The target was a DUF1652 domain-containing protein from Pseudomonas.

Target sequence: MYLKPDIQRIFETAFLPSRCECVIGANDCFSLKLINPQSGDIELYLAAVPLAELSTSRSIARLVLSLREQRDLMGKMDLSMKRLA

Starting antibody Fv, numbered sequentially along each chain: VH: QVQLLQSGAELVRPGSSVKISCKASGYTFTENAIHWVKQRPGQGLEWIGQIIPLIDDVHYNGNFRDKATLTADKSSSTAYMHLSSLTSEDSAVYFCARGEDDDTGLAYWGQGTLVTVSA VL: DIQMTQSPASLSVSVGETVTITCRASENINNELIWYQQKQGKSPQLLVYAASNLADGVPSRFSGSGSGTQYSLKINSLQSEDFGSYYCQHKLYFPLTFGAGTKLEIK

A model of the two together, with the target as the first chain:
């Protein structure tokens, strides 16, 4: 079983160089922001995932991979919009 | 059936290194953390660390941070532990064990790998 | 780090006797306590998890108990196959740590 600090450490180290701000709220829900370290822009936001869904190494790892994919997609969309501007 | 099969015994000299393998079968290798445990002859168990192969996340016991390096090869379903700068204190049996997915602790263990460091 | 203090270090007992092994954690581990049995020359085997739950296939003569910082493993009516070493472990947070072990020997 993973404790809250271990879950936070995994996520905080999984997205470098992006800065990860992880919060576990009052309802035992996990949220995070990925922040571009140079611009300060939010690259990705994930709201309110129940900690019960992050109880295993498998579930944690699957979420990390999904968020990496979403961050990469958001980066490509931002570059495309700048070209259109 | 879950099985962890470790590489064979090693006889090595001080100052050298060794890489121990732990081949998993009977489950999806990347889904569980793999733990490593040291047991010196006639002594107790000491947790070295764990790896989550799916995301390459590693957590070390601080006593082993400069001694052990944990890796995994997902294509061969094999976890590895590299031990560096060997001394007589590193002579031990080393076990791999499957992680916490079922909340029951380390339910599946490899057979152990004896490492003997001898001048 | 959480330190696990296990006692006694060894016991010399006869078949049929009842044995109690204790494990003290340096802080509250909230029943995240595991017991392993290790027979000579073999890998550890899971015996008890969550302080009091027997793993599959473990005989009912084994029982785990305790809470907070104090835990016990009891073996009623010892059998010849019960001799070996016993280890407690916590899994509350990293690093995971074991007790020093209890060697159970035939008298």
């Amino acid at each position: 079983m993973y404790l809250k600090p271990d879950i936070q450490r995994i996520f905080e180290t999984a997205f470098l160089p992006s800065r990860c701000e992880c919060v576990i709220g009052a309802n035992d829900c996990f949220s995070l922001k990925l922040i571009n370290p140079q611009s300060g822009d939010i690259e990705l936001y994930l709201a309110a995932v129940p900690l019960a869904e992050l109880s295993t190494s498998r579930s944690i790892a699957r979420l990390v991979l999904s968020l990496r994919e979403q961050r990469d997609l958001m980066g490509k969309m931002d570059l495309s919009m700048k070209r259109l501007a | 059936q879950v099985q962890l099969l470790q590489s064979g015994a090693e006889l090595v000299r001080p100052g050298s290194s060794v890489k121990i393998s732990c081949k998993a079968s009977g489950y999806t290798f990347t889904e569980n953390a793999i733990h490593w445990v040291k047991q010196r002859p006639g002594q107790g168990l000491e947790w070295i660390g764990q790896i989550i192969p799916l995301i390459d996340d590693v957590h070390y016991n601080g006593n082993f941070r400069d001694k052990a390096t944990l890796t995994a090869d997902k294509s061969s379903s094999t976890a590895y532990m590299h031990l560096s700068s060997l001394t007589s204190e590193d002579s031990a049996v080393y076990f791999c064990a499957r992680g916490e997915d079922d909340d029951t602790g380390l339910a599946y263990w490899g057979q152990g790998t004896l490492v003997t460091v001898s001048a | 780090d959480i330190q696990m203090t296990q006692s006694p270090a060894s016991l010399s007992v006869s078949v049929g006797e009842t044995v109690t092994i204790t494990c003290r954690a340096s802080e509250n581990i909230n029943n995240e306590l595991i017991w392993y049995q290790q027979k000579q020359g073999k890998s550890p085997q899971l015996l008890v998890y969550a302080a009091s739950n027997l793993a599959d296939g473990v005989p009912s003569r084994f029982s785990g108990s305790g809470s907070g910082t104090q835990y016990s493993l009891k073996i009623n009516s010892l059998q010849s196959e019960d001799f070996g070493s016993y280890y407690c472990q916590h899994k509350l947070y990293f690093p995971l740590t074991f007790g020093a072990g209890t060697k159970l020997e035939i008298k």

Every structure and effect reported here came from computational prediction, and none was measured.

In the first trial, heavy-chain Q50N, I55S and D103Q were expected to lower affinity. Q50 had hydrogen-bonded to target Y2, D103 to the backbone of target M1, and I55 had rested against target A61, V64 and L65. The variant could not be placed reliably, but a shorter reach at position 50 and a small polar serine on a hydrophobic patch were plausible costs.

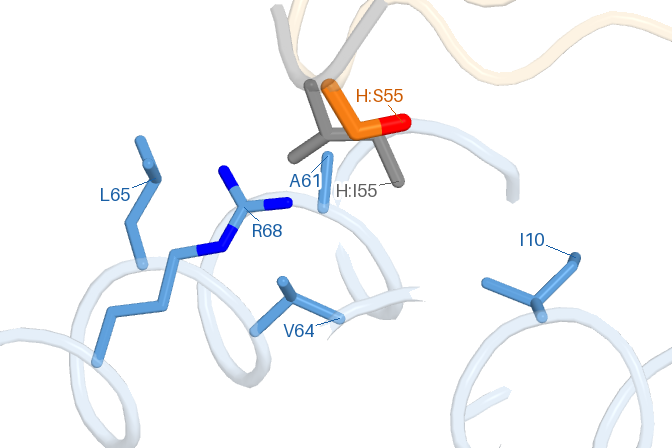
Heavy-chain I55S on the earlier pose near target A61, V64 and L65, with the old side chain gray, the new one orange and target residues blue. The close-ups each come from a single predicted structure, whose polar contacts are dashed; a bond that most other predictions lack is treated as absent in the text.

With heavy-chain I52F and D57S and light-chain L92I and Y93P introduced, predicted binding stayed about the same. The larger F52 reached target A61 as well as target S57, and both light-chain replacements still met target L3. The new serine gave up a salt bridge to target R9, and heavy-chain Q50 lost its bond to target Y2. Gains and losses may have cancelled, and the starting design remained the incumbent.

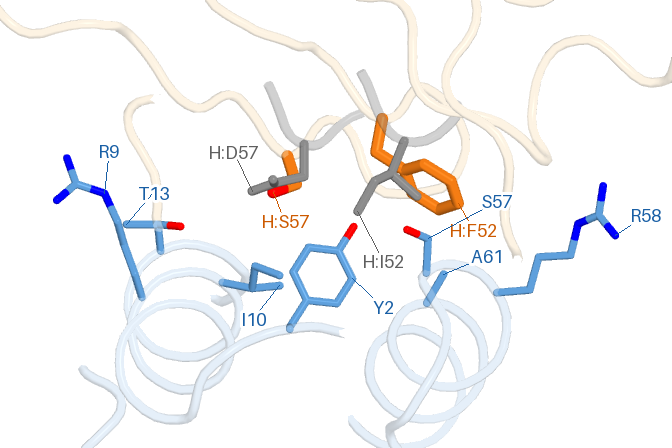
Heavy-chain I52F and D57S near target R9, I10, S57 and A61.

Trial 3, heavy-chain I52V, E100D and D101G, was computed to be unfavorable for binding. I52 had leaned on target S57 and D101 had hydrogen-bonded to it, while E100 had no stable contact. No dependable pose emerged, though trimming both partners of that serine could have removed support.

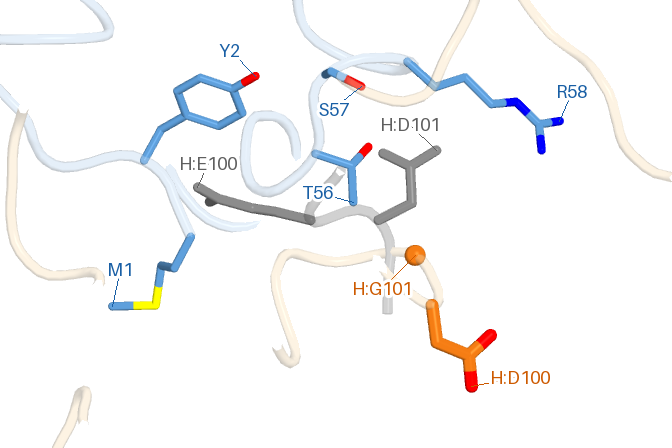
Heavy-chain D101G and E100D on the earlier pose near target T56, S57 and R58.

Heavy-chain L54V with light-chain Y93F and F94Y was expected to reduce affinity. L54 had covered target A61 and L65, Y93 had met target L3, and F94 had lain against target Y2 and D6. Each change was chemically modest, and with the new pose uncertain, the contacts could not identify a cause.

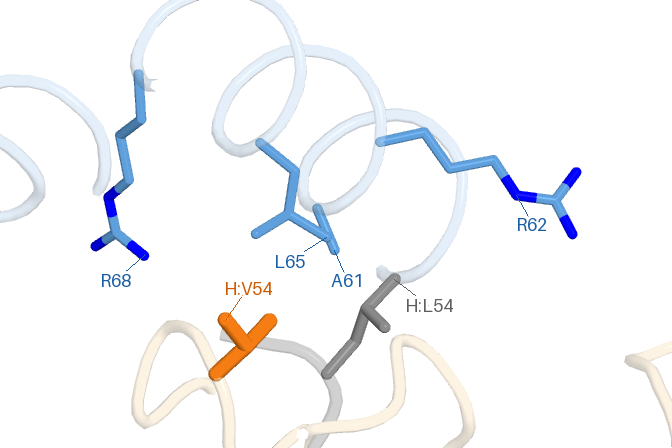
Heavy-chain L54V near target A61 and L65.

When heavy-chain N32Y and T104D and light-chain K91M and L92D went in, modelled binding improved. N32, in the first heavy-chain loop, had only grazed target S57, whereas Y32 lay against target R58 and hydrogen-bonded to it. Tyrosine suits arginine, offering a flat ring and a polar tip.

Light-chain D92 traded packing with target L3 for a backbone hydrogen bond to target M1, and heavy-chain D103 gained bonds to target S57. Light-chain M91 only brushed target M1, and heavy-chain D104 made no lasting contact. All four mutations entered the new incumbent, with none tested alone.

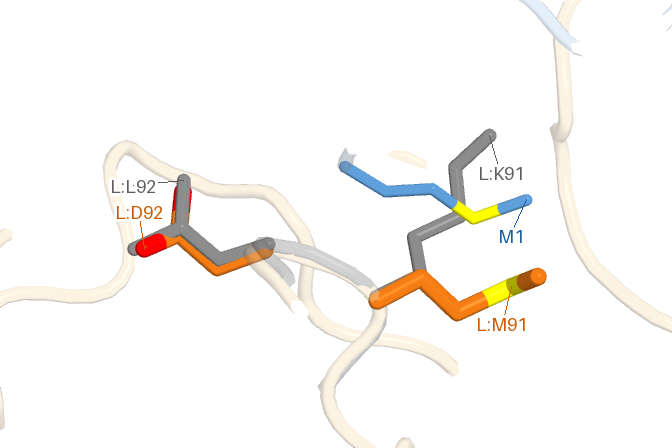
Light-chain L92D and K91M beside target M1, with the old binder laid onto the new pose.

Trial 6, heavy-chain Y32F, L54H and I55P, was predicted to be strongly unfavorable, and the variant had no trustworthy pose. Phenylalanine lacked the hydroxyl that Y32 could offer target R58. Histidine brought polarity to a position facing target A61 and L65, while proline may have bent the loop that met target V64 and R68.

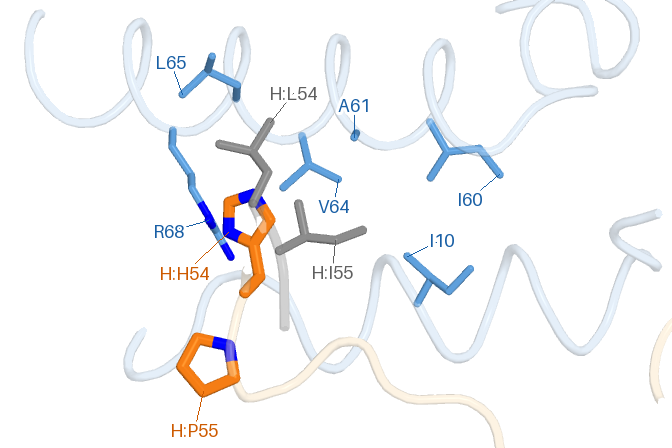
Heavy-chain L54H and I55P on the earlier pose near target A61, V64, L65 and R68.

Heavy-chain Y32H and I55T with light-chain D92Y were expected to lower affinity sharply. The model could not settle on a pose, so any explanation was tentative. Histidine had less reach toward target R58, threonine offered target A61 and V64 less hydrophobic surface, and tyrosine added bulk where D92 had bonded to the target M1 backbone.

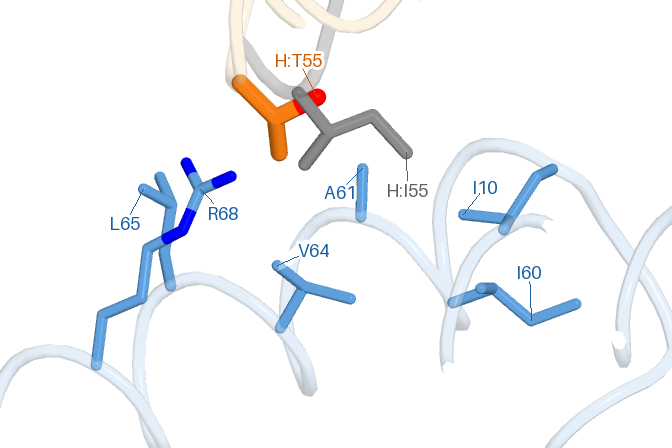
Heavy-chain I55T near target A61 and V64.

With heavy-chain A33G, L54D and D57E and light-chain Y93L, predicted binding weakened greatly. A33 had hardly met target S57, D57 had paired with target R9, and Y93 had rested on target L3. No reliable pose was found. One suspect was D54, which placed a charge where leucine had covered nonpolar target A61 and L65.

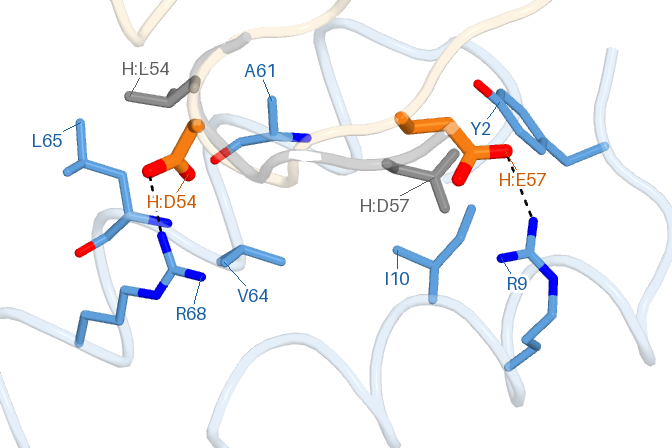
Heavy-chain L54D and D57E near target R9, I10, A61 and L65.

Trial 9, heavy-chain L54V, D57N and G105S, was computed to favor binding and became the incumbent. V54 kept leucine's packing with target A61 and L65 and its backbone bond to target R68. N57 stayed against target I10 but lost the salt bridge to target R9, and S105 had no consistent contact.

The pose shifted, bringing heavy-chain I55 onto target I10 and A14 and heavy-chain E31 onto target R62, while heavy-chain D103 let go of target S57. Broader packing may have outweighed the lost polar bonds. L54V had also appeared in trial 4, so its value could not be separated from its companions.

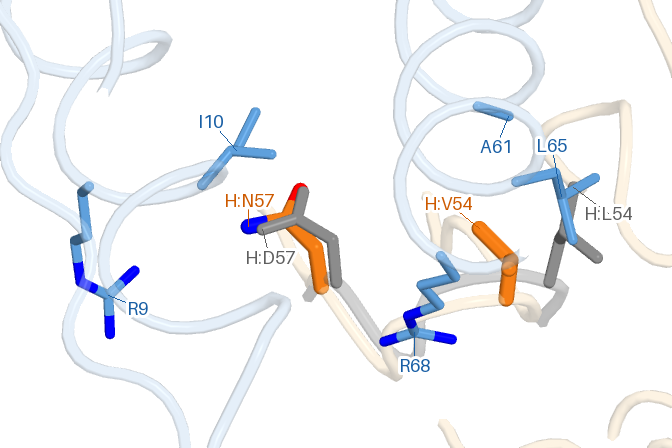
Heavy-chain L54V and D57N near target R9, I10, A61 and L65.

Heavy-chain N57F and light-chain F94Y were expected to cut affinity substantially. F57 added packing with target R9, but Y94 lost target Y2 and held only target M1. Packing against target R62 and A14 also disappeared. The added hydroxyl may have fitted poorly near target Y2, in keeping with trial 4, although F94Y was never tested alone.

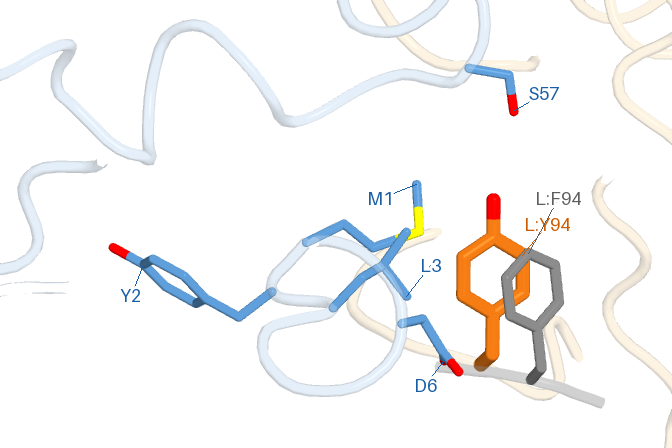
Light-chain F94Y near target M1 and Y2.

When heavy-chain D101A and light-chain D92V and L96V were introduced, modelled binding fell steeply. A101 still lay against target R58 but had no charge to complement it, and its backbone bond moved from that arginine to target T56. V96 no longer reached target M1, and V92 lost its backbone bond there, though light-chain M91 gained one. Heavy-chain I55 also slipped off target I10 and A14, suggesting a broader loosening.

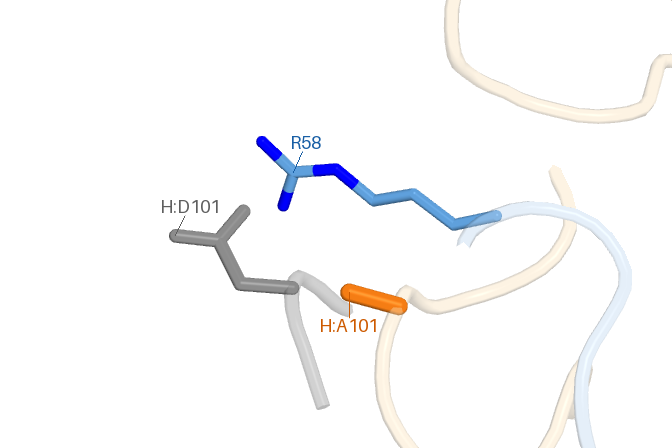
Heavy-chain D101A beside target R58.

Trial 12, heavy-chain E31L and light-chain L96V, was predicted to be unfavorable. E31 had formed salt bridges with target R58 and R62, which leucine could not replace, and V96 again fell short of target M1. Heavy-chain D104 picked up a salt bridge to target R58, but heavy-chain Y32 lost its hydrogen bond there. The arginine pair appeared to prefer an acidic partner at position 31.

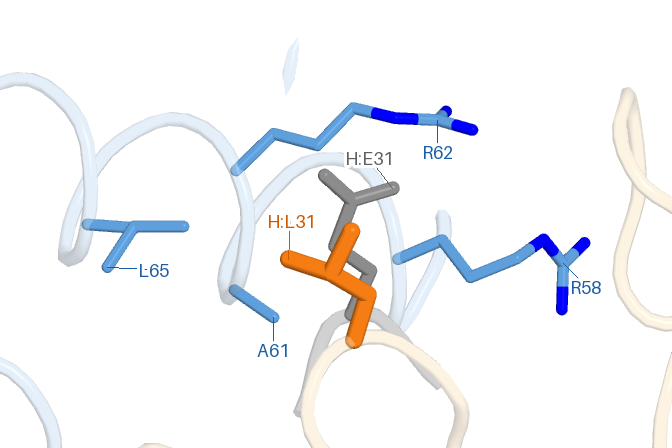
Heavy-chain E31L near target R58, R62 and L65.

Heavy-chain T30I and D103N with light-chain F94L were expected to raise affinity, and all were carried forward. T30 had only skimmed target A61 and L65, whereas I30 packed against L65, a natural hydrophobic match. L94 kept its contacts with target M1 and Y2 and added a backbone bond to M1. N103, like the aspartate before it, scarcely met target T56. The gains plausibly outweighed some lost packing with target R58 and R62.

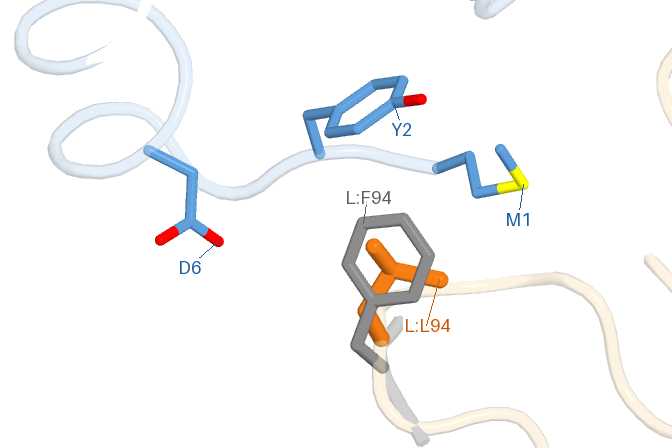
Light-chain F94L near target M1 and Y2.

With heavy-chain E31Q, Y32K and D104S and light-chain D92W, predicted binding became much weaker. D104 had by then settled against target M1 and T56 and hydrogen-bonded to target S57, and serine shortened its reach. Tryptophan added bulk beside target M1. The pose was unresolved, but removing an acid and adding a lysine next to target R58 and R62 probably introduced repulsion.

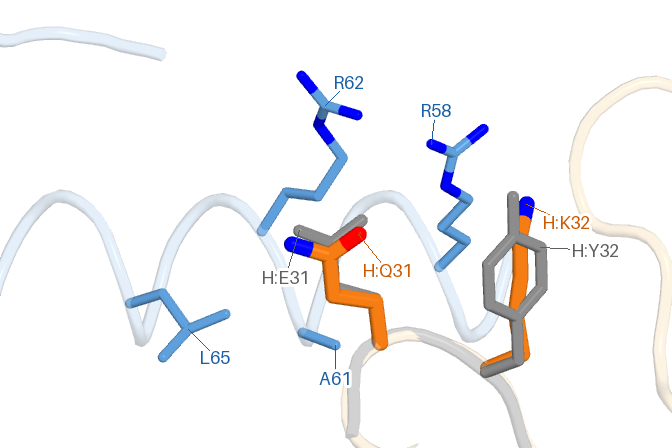
Heavy-chain E31Q and Y32K on the earlier pose near target R58 and R62.

Trial 15, heavy-chain N103D with light-chain M91H, D92Y and L94F, was computed to be unfavorable. Position 103 remained marginal. H91 gained a backbone bond to target M1 and packed with target Y2, but Y92 and F94 lost their bonds to M1, with F94 moving toward target L3. Light-chain L96 and heavy-chain D104 also left target M1. The added rings may have crowded the target's N-terminus.

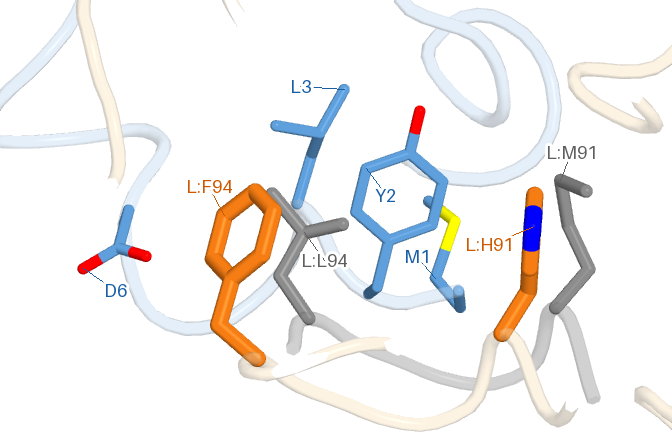
Light-chain L94F and M91H near target M1, Y2 and L3.

Heavy-chain I55Y and E100Q were expected to increase affinity and became part of the incumbent. I55 had been resting on target V64, while Y55 spread across target I10, A14, I60 and V64, bridging helical stretches far apart in sequence. Heavy-chain H35 and D104 and light-chain M91 gained packing with target Y2, though heavy-chain N57 and H59 lost contacts with target I10 and Y2, respectively. Q100, like E100, had no stable contact. The ring was the likelier source of the gain, but removing a charge could also have mattered.

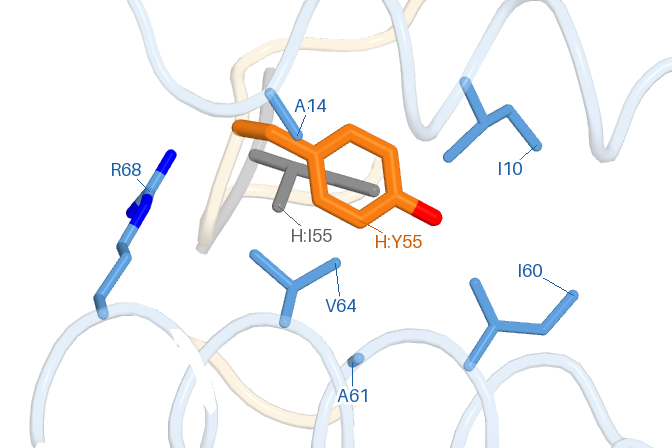
Heavy-chain I55Y near target I10, A14, I60 and V64.

This design was the best overall, with a confidently modelled interface and far better predicted binding than the start. It carried heavy-chain T30I, N32Y, L54V, I55Y, D57N, E100Q, D103N, T104D and G105S, and light-chain K91M, L92D and F94L.

Final sequence: VH: QVQLLQSGAELVRPGSSVKISCKASGYTFIEYAIHWVKQRPGQGLEWIGQIIPVYDNVHYNGNFRDKATLTADKSSSTAYMHLSSLTSEDSAVYFCARGQDDNDSLAYWGQGTLVTVSA VL: DIQMTQSPASLSVSVGETVTITCRASENINNELIWYQQKQGKSPQLLVYAASNLADGVPSRFSGSGSGTQYSLKINSLQSEDFGSYYCQHMDYLPLTFGAGTKLEIK

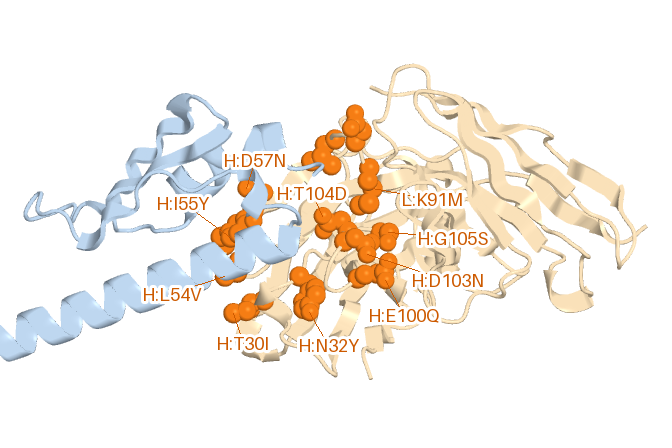
The whole final complex, with the target pale blue, the binder pale orange and side chains that differ from the start as orange spheres.

The predictions favored hydrophobic cover for the target's helices: a broad aromatic at heavy-chain 55 over target I10, A14, I60 and V64, with aliphatic residues at heavy-chain 30 and 54 against target L65. Beside that patch, target R58 and R62 were best served by an acid at heavy-chain 31 and a tyrosine at heavy-chain 32. Heavy-chain D104 supplied hydrogen bonds to target S57, while the salt bridge to target R9 appeared dispensable.

Target Y2 was the other anchor, hydrogen-bonded by heavy-chain Q50 and surrounded by heavy-chain H35 and the flexible nonpolar side chains of light-chain M91, L94 and L96. Since mutations always came in groups, the cautions remained inferences. The predictions disfavored small polar residues or proline at heavy-chain 55, polar or charged ones at heavy-chain 54, and positive charge near the target's arginine pair. On the light chain, they argued against bulky rings at 92, tyrosine at 94 and a shorter side chain at 96.